Notes on a minibinder for a Sphingobium nucleotidyltransferase-domain protein

The most distinctive feature of this site is a phenylalanine on a target helix, which much of the binder's first helix leans against. The target is a polymerase nucleotidyl transferase domain-containing protein from Sphingobium. Every structure and outcome here is a structure prediction model's output; no assay has measured any of it.

Target sequence: MVAEAEAINADATMIHTITLLAAFGSYLTDKEVLGDLDVAIQFKPRWTPENFDALKRQFAIDHPMPPSTRRDYFGRMFWPETKLRRRIKVGRGISLHDFSELEILGCPYRVVF

Starting binder sequence: QNKGEDGYNNLPAVIRSSKEAWARLQEYGLSLTREKAEEIVAEVAKKYGYEENPQVLAYFRSLINDALALVEKAKRRAQ

Predicted structure:
């Protein structure tokens, strides 16, 4: 997980930077059987409002959308964020959450990235 | 690291607000103007607390431009 976050942040074709990963939930509270590891993520754009459209167009060239994403206007609009989240999750048993969820829950967490 | 930073600590809300704004823009059909579109987007941005988040506002500007492009395309199909 942390190694993939570092790879994403070093990848010039990505247009967002991961700024935080935090473990929370049952991972912190007990040692019962766990399903997925609960992870909260925060990331920020590498783009500015002025170059947003251009960088999004290039991103779709560098990272082709699956057909279901391409068919949906909002799938196309948020493809860069979706690709980033998929790269973090794939093959790792992670349940990925936006960091705002922790703020709402007020639960303990441990920063890992 | 929330307000004025990027707004990505709650991506579901960014998506939800974008869908709301899009739906409201589409209600105007061929009557949509840039002035009305900016008014609608400003209302949605205020509702969600994004009025000082330039990154989220970039998504809203993209919505306006796409909606107006659809209007222009529709007006020209009869030519």
């Amino acid at each position: 997980m942390v190694a993939e976050a570092e790879a994403i942040n070093a990848d010039a074709t990505m247009i967002h930077t991961i700024t935080l990963l935090a473990a929370f939930g049952s991972y912190l509270t007990d040692k019962e059987v766990l399903g997925d590891l609960d992870v909260a993520i925060q990331f920020k754009p590498r783009w500015t409002p002025e170059n947003f459209d251009a960088l999004k167009r290039q991103f779709a060239i560098d990272h082709p959308m699956p057909p279901s994403t391409r068919r949906d206007y909002f799938g196309r609009m948020f493809w860069p964020e979706t690709k980033l989240r998929r790269r973090i999750k794939v093959g790792r048993g992670i349940s990925l959450h936006d960091f705002s969820e922790l703020e709402i829950l007020g639960c303990p967490y441990r920063v890992v990235f | 690291q929330n307000k004025g930073e990027d707004g990505y600590n709650n991506l579901p809300a960014v998506i939800r607000s974008s869908k709301e704004a899009w739906a409201r823009l589409q209600e105007y059909g061929l009557s949509l103007t840039r002035e009305k579109a900016e008014e609608i987007v400003a209302e949605v941005a205020k509702k969600y607390g994004y009025e000082e988040n330039p990154q989220v506002l970039a998504y809203f500007r993209s919505l306006i431009n796409d909606a107006l492009a659809l209007v222009e395309k529709a007006k020209r199909r009869a030519q």

That phenylalanine is F78. Near it on the target lie F74, M77, Y73 and the acidic E81, with W47, P49 and F52 to one side and D98 and S100 at another edge. The binder covers them with an N-terminal loop, helix 1 and helix 3. Each candidate below is compared with the working design, which at the outset is the starting binder.

The opening candidate carries L to F at position 11 and A to Q at position 58. Under these edits, predicted affinity for the target goes down. Binder L11, at the start of helix 1, packs on F78 and E81, and its backbone hydrogen-bonds to D98; F11 keeps all of this. Q58, on helix 3, still packs on W47, P49 and F52. Only N9's packing on Q42 disappears, so the contacts explain little. Crowding by the larger side chains is one possibility. The working design stays as it was.

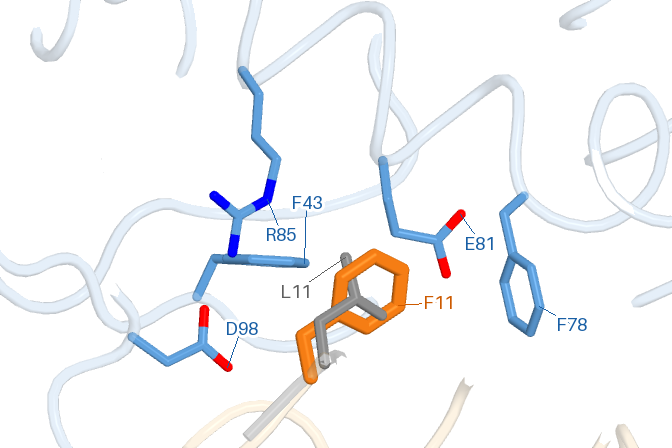
Close-up of L to F at position 11, old side chain gray and new one orange, with target residues F43, F78, E81, R85 and D98 in blue. These views use one predicted model apiece and draw its polar contacts as dashes; only those that persist from model to model count as bonds in the text.

Next come S to K at position 18, Q to F at position 55 and K to A at position 73. In the event of these edits, affinity for the target will probably decrease. On helix 1, K18 reaches M77 as well as F78, where S18 met only F78. On helix 3, F55 adds P49 to the P45 and W47 that Q55 already touches. Position 73 has no steady contact either way. The added contacts don't account for the loss; lysine's charge may sit poorly beside greasy M77 and F78. None of the three edits is kept.

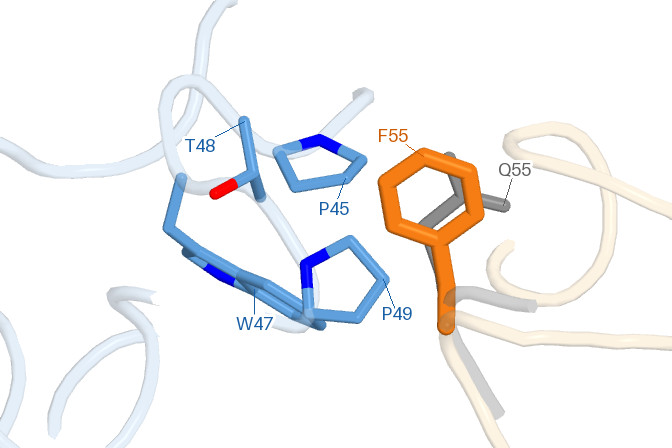
Close-up of Q to F at position 55, with target residues P45, W47, T48 and P49.

This candidate pairs I to A at position 15 with W to V at position 22, both on helix 1. The interface with the target after these edits is plausibly much less stable. I15 packs on F78 and W22 on Y73 and F74, but with A15 and V22 the model no longer places the binder with confidence. Both edits remove hydrophobic bulk, which probably matters here, though the pair can't be separated. The working design is unchanged.

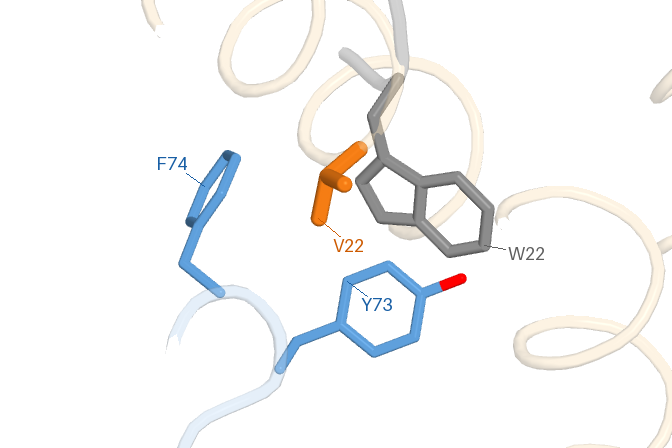
Close-up of W to V at position 22, with target residues Y73 and F74.

Here V becomes A at position 14 and I becomes M at position 15. Should the binder carry these edits, its affinity for the target is predicted to fall sharply. V14 packs on F78, while A14 only grazes it; M15 still packs there. The likelier culprit is the small alanine, which offers F78 less surface, but the change at 15 may contribute. Neither edit goes forward.

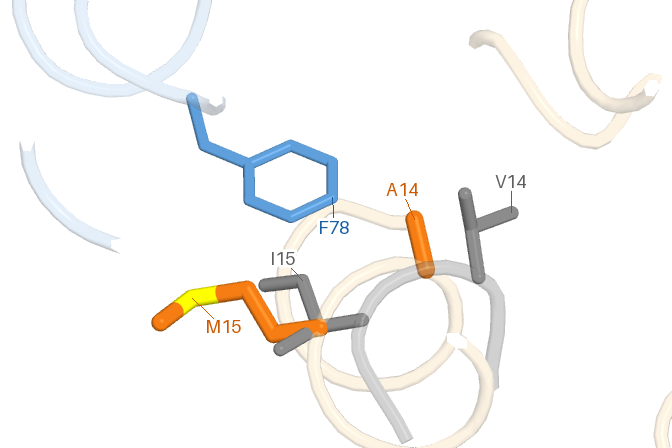
Close-up of V to A at position 14 and I to M at position 15, with target residue F78.

The next candidate has N to D at position 2 and Y to T at position 59. This variant, modelled in complex with the target, is seemingly a far weaker binder. Y59, on helix 3, packs on W47, F52, M77 and F78 and hydrogen-bonds to E81. T59 keeps only M77 and F78, and Y8 loses its own hydrogen bond to E81. Position 2 makes no steady contact, so suspicion falls on threonine, too small to replace the tyrosine ring. The working design holds.

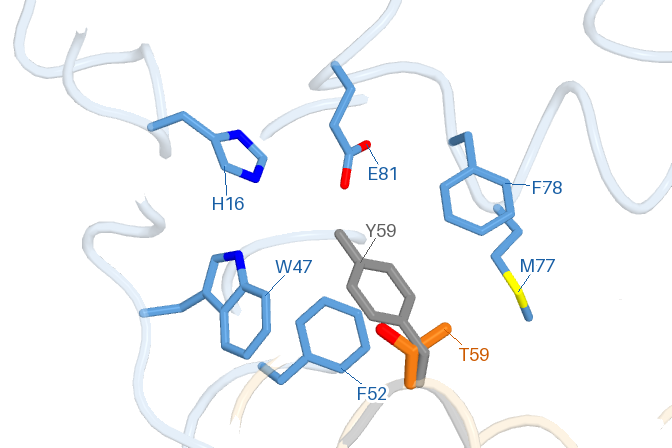
Close-up of Y to T at position 59, with target residues H16, W47, F52, M77, F78 and E81.

Now S goes to M at position 18 and Q to Y at position 55. Under these edits, predicted affinity for the target goes up. M18 packs on M77 as well as F78, and Y55 adds P49 to P45 and W47. In exchange, Y8 lets go of H16 and F43, and N9 of Q42. Uncharged, flexible methionine plausibly suits M77 and F78 better than lysine does, but the share owed to each edit is unknown. Both edits enter the working design.

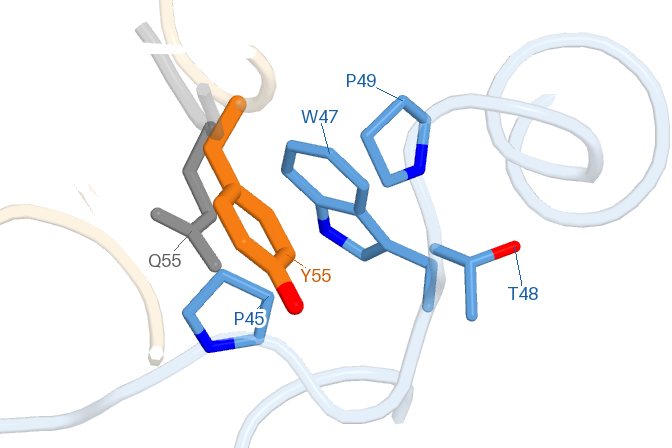
Close-up of Q to Y at position 55, with target residues P45, W47, T48 and P49.

On that new base, A becomes E at position 58 and L becomes F at position 63, both on helix 3. In the event of these edits, affinity for the target will probably decrease by a wide margin. E58 gains W47 alongside P49 and F52, but F63 swaps the F74 contact of L63 for Y73. W22 loses Y73, and N10 its hydrogen bond to S100. A negative charge among W47, P49 and F52 may be costly, as may the bulkier ring at 63. Neither edit is kept.

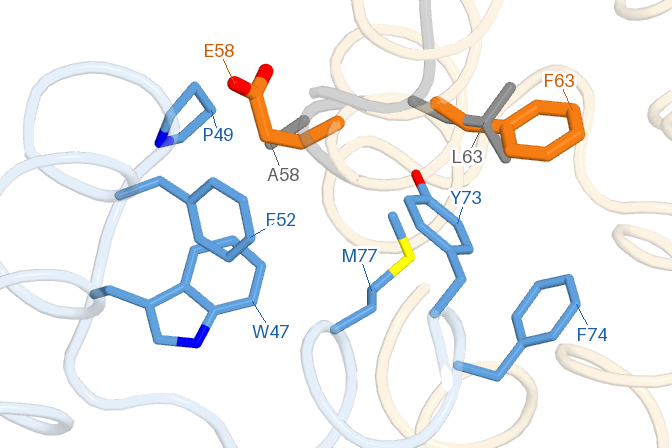
Close-up of A to E at position 58 and L to F at position 63, with target residues W47, P49, F52, Y73, F74 and M77.

Another candidate takes W to V at position 22 and R to L at position 61. The interface with the target after these edits is plausibly less stable. W22 packs on Y73 and F74, whereas V22 merely brushes F74. On helix 3, the side chain of R61 hydrogen-bonds to the backbone of P49, and L61 has no steady contact. Valine lacks tryptophan's broad aromatic surface and leucine can't hydrogen-bond, so either edit could be responsible. The working design stays.

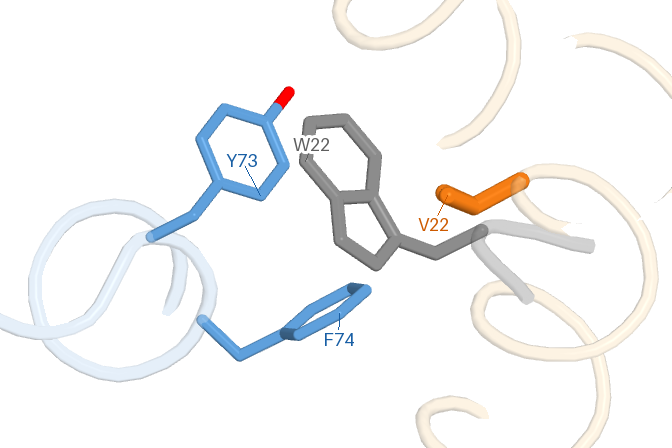
Close-up of W to V at position 22, with target residues Y73 and F74.

This one combines E to D at position 52, Y to K at position 59 and S to T at position 62. Should the binder carry these edits, its affinity for the target is expected to hold steady. K59 loses W47 but keeps F52, M77 and F78, forms a salt bridge with E81 and hydrogen-bonds to the backbone of M77. T62 hydrogen-bonds to D53, and position 52 touches nothing steadily. Perhaps lysine's charge, opposite to that of E81, makes up for the missing ring. With no gain, the edits are not carried forward.

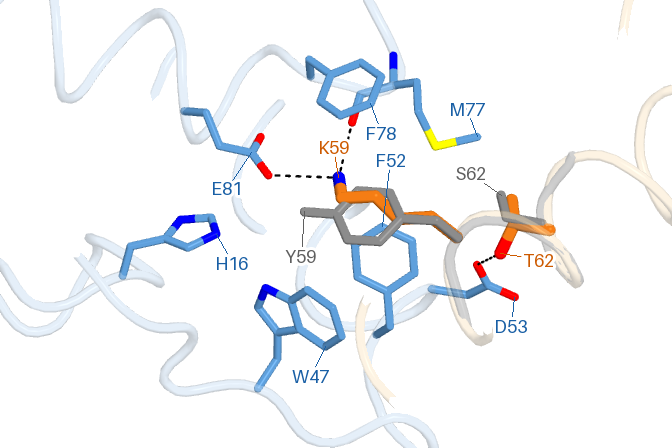
Close-up of Y to K at position 59 and S to T at position 62, with target residues H16, W47, F52, D53, M77, F78 and E81.

Helix 1 is edited again: L to A at position 11 and K to S at position 19. This variant, modelled in complex with the target, is seemingly a weaker binder. A11 loses the packing on F78 and E81, and S19 only skims F74, on which K19 packs. Y8 also gives up its hydrogen bond to E81. Both new side chains are smaller, which probably leaves the helix with less grip. The working design is retained.

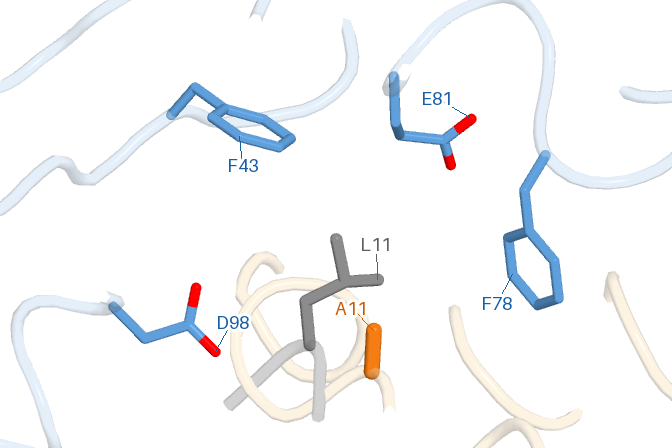
Close-up of L to A at position 11, with target residues F43, F78, E81 and D98.

The following candidate has D to N at position 6, I to G at position 15 and L to F at position 63. Under these edits, predicted affinity for the target goes down steeply. N6, in the loop, loses a faint touch on K44 and P45. G15 hardly meets F78, and F63 again trades F74 for Y73. Glycine has no side chain to offer F78, a plausible cause, though not one that can be isolated here. All three edits are dropped.

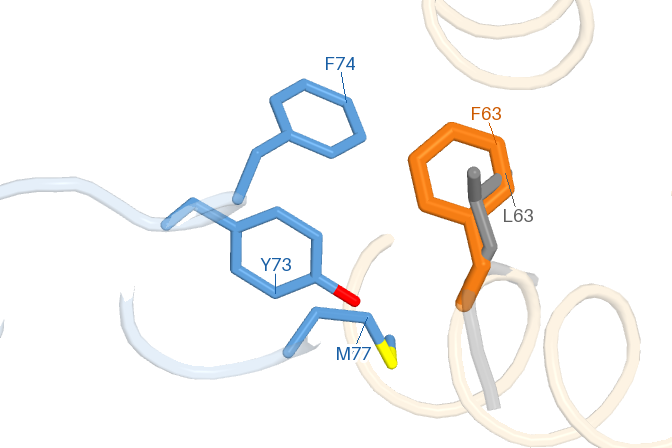
Close-up of L to F at position 63, with target residues Y73, F74 and M77.

Three edits arrive together: M to S at position 18, Y to E at position 55 and S to L at position 62. In the event of these edits, affinity for the target will probably decrease greatly. S18 loses M77, E55 loses P49, and R61 loses its hydrogen bond to the P49 backbone. L62 does gain packing on F52 and K56, evidently not enough. A charged glutamate is probably a poor match for P45 and W47, but the blame may be shared. The working design remains.

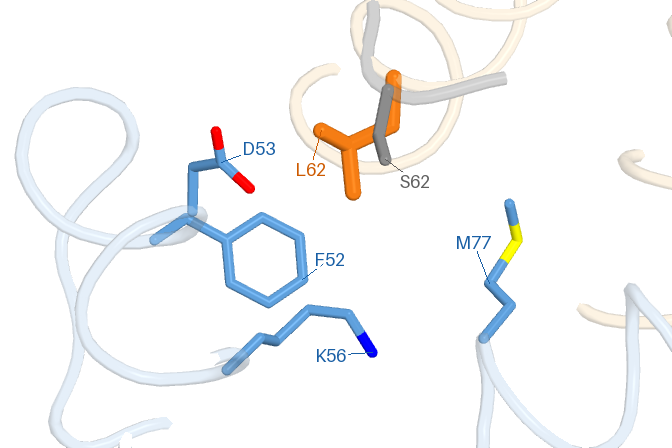
Close-up of S to L at position 62, with target residues F52, D53, K56 and M77.

Here K changes to R at position 19 and L to F at position 63. The interface with the target after these edits is plausibly far less stable. R19 packs on F74 just as K19 does, while F63 once more leaves F74 for Y73. Hydrogen bonds from Y8 to E81 and from N10 to S100 also vanish. The change at 63 looks the more suspect, perhaps because the phenylalanine ring is too bulky there. Neither edit is adopted.

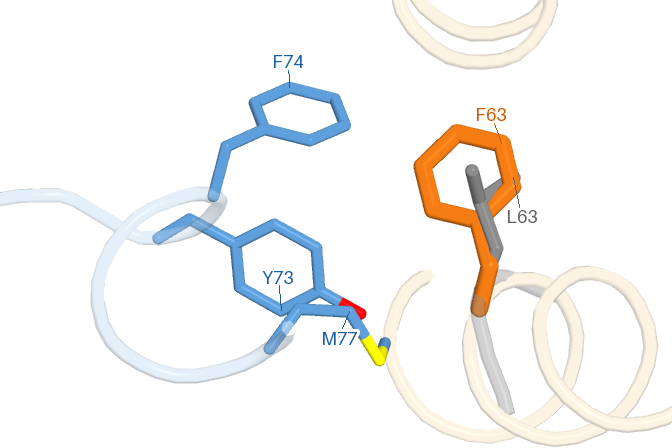
Close-up of L to F at position 63, with target residues Y73, F74 and M77.

Helix 3 takes Y to E at position 55 and L to D at position 63. Should the binder carry these edits, its affinity for the target is predicted to fall heavily. E55 keeps P45 and W47 but loses P49; D63 exchanges F74 for packing and a hydrogen bond with Y73. The new hydrogen bond doesn't rescue the design, plausibly because both edits put negative charge where the neighbors are largely hydrophobic. The working design is kept.

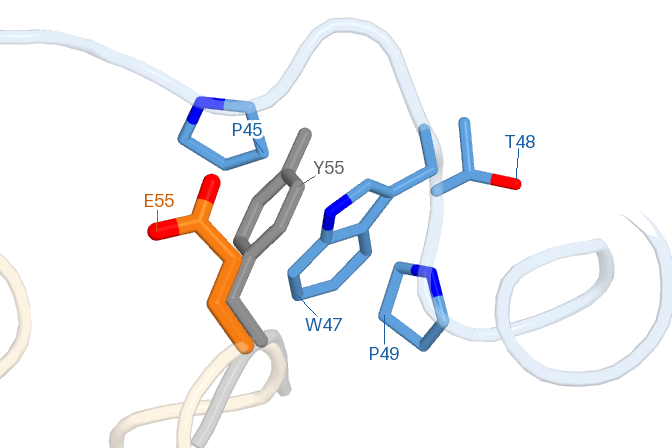
Close-up of Y to E at position 55, with target residues P45, W47, T48 and P49.

At helix 1, P becomes F at position 12 and K becomes V at position 19. This variant, modelled in complex with the target, is seemingly no different as a binder. P12 packs on D98; F12 instead meets D98 through a backbone hydrogen bond. V19 still packs on F74. Y8 loses its hydrogen bond to E81 but regains H16 and F43, so gains and losses may simply balance. The edits are left out.

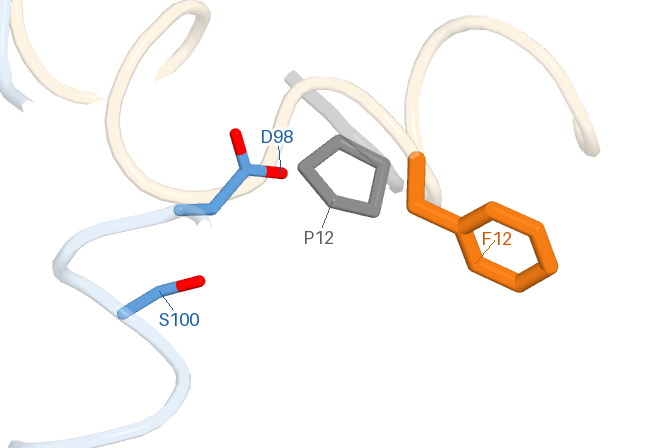
Close-up of P to F at position 12, with target residues D98 and S100.

Two neighbors both become glycine: M to G at position 18 and K to G at position 19. Under these edits, predicted affinity for the target drops a long way. M18 packs on M77 and F78 and K19 on F74, yet G18 and G19 do little more than graze F74. Losing two side chains at once probably strips this stretch of its hold. The working design is untouched.

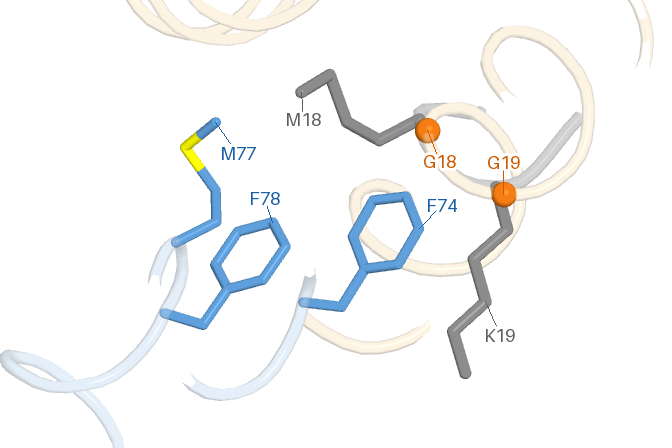
Close-up of M to G at position 18 and K to G at position 19, with target residues F74, M77 and F78.

This candidate joins P to G at position 12, V to L at position 14 and Y to K at position 59. In the event of these edits, affinity for the target will probably increase. G12 has a backbone hydrogen bond to D98, and L14 packs on F78 as V14 does. K59 holds W47, F52, M77 and F78 and forms a salt bridge with E81. That pairing of opposite charges plausibly helps, though the three edits can't be told apart. All three join the working design.

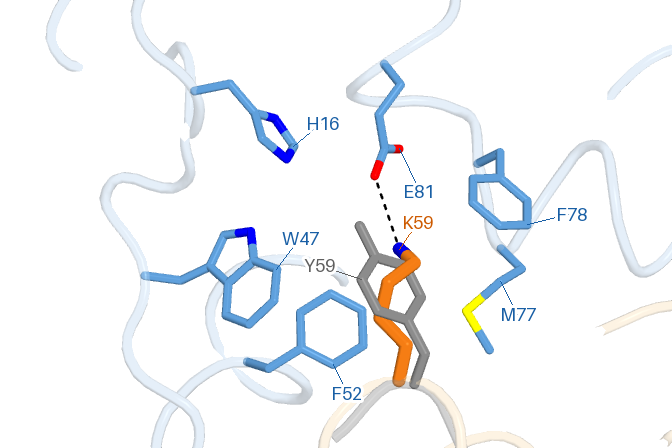
Close-up of Y to K at position 59, with target residues H16, W47, F52, M77, F78 and E81.

From there, K goes to R at position 19 and L to H at position 63. The interface with the target after these edits is plausibly much less stable. R19 still packs on F74, but H63 loses F74 and only brushes M77. Histidine is more polar than leucine, which likely suits this greasy spot badly. Both edits are set aside.

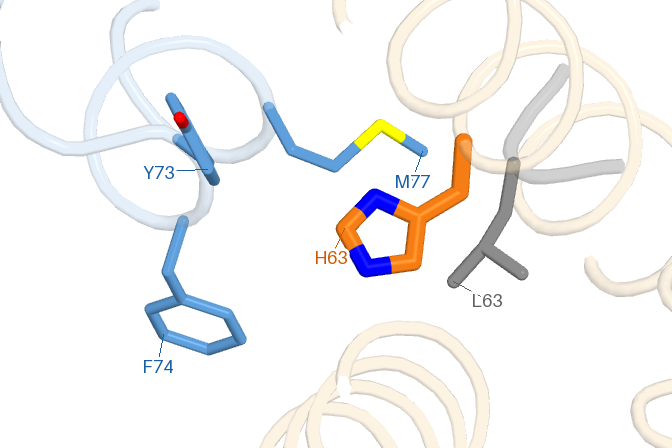
Close-up of L to H at position 63, with target residues Y73, F74 and M77.

The best design overall is therefore the one carrying M18, Y55, G12, L14 and K59, and its predicted binding is far stronger than the starting binder's.

Final binder sequence: QNKGEDGYNNLGALIRSMKEAWARLQEYGLSLTREKAEEIVAEVAKKYGYEENPYVLAKFRSLINDALALVEKAKRRAQ

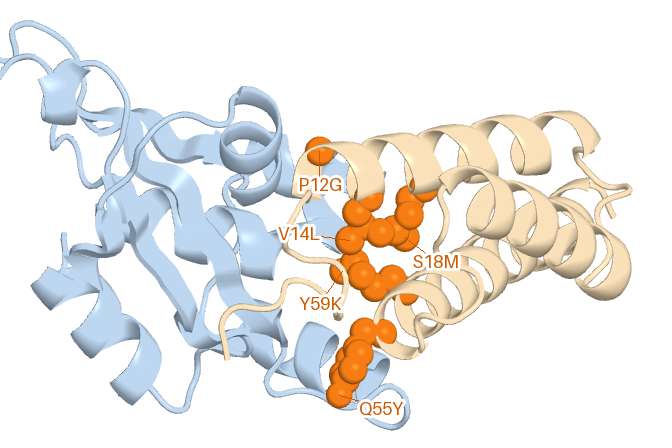
The whole final complex, target pale blue and binder pale orange, with side chains that differ from the start as orange spheres.

What this target wants, as far as the predictions go, is a hydrophobic helix 1 against F74, M77 and F78. They favor leucine at 11 over alanine or phenylalanine, leucine or valine at 14 over alanine, isoleucine at 15, methionine at 18 and tryptophan at 22, although most of these edits were tested in company. Position 19 tolerates valine in one pairing, so its lysine looks less essential.

On helix 3, the predictions favor tyrosine at 55 against P45, W47 and P49, and disfavor glutamate there. Position 58 seems best left as a small alanine. Position 59 needs reach: tyrosine or lysine can serve, lysine by pairing with E81, while threonine falls short. Leucine at 63 is worth keeping, since every candidate that replaces it, whether with phenylalanine, aspartate or histidine, fares far worse, always alongside another edit.

At the edge, backbone hydrogen bonds to D98 and S100 recur, and position 12 accepts glycine. The things to avoid are small residues facing F78 and negative charge at 55 or 63.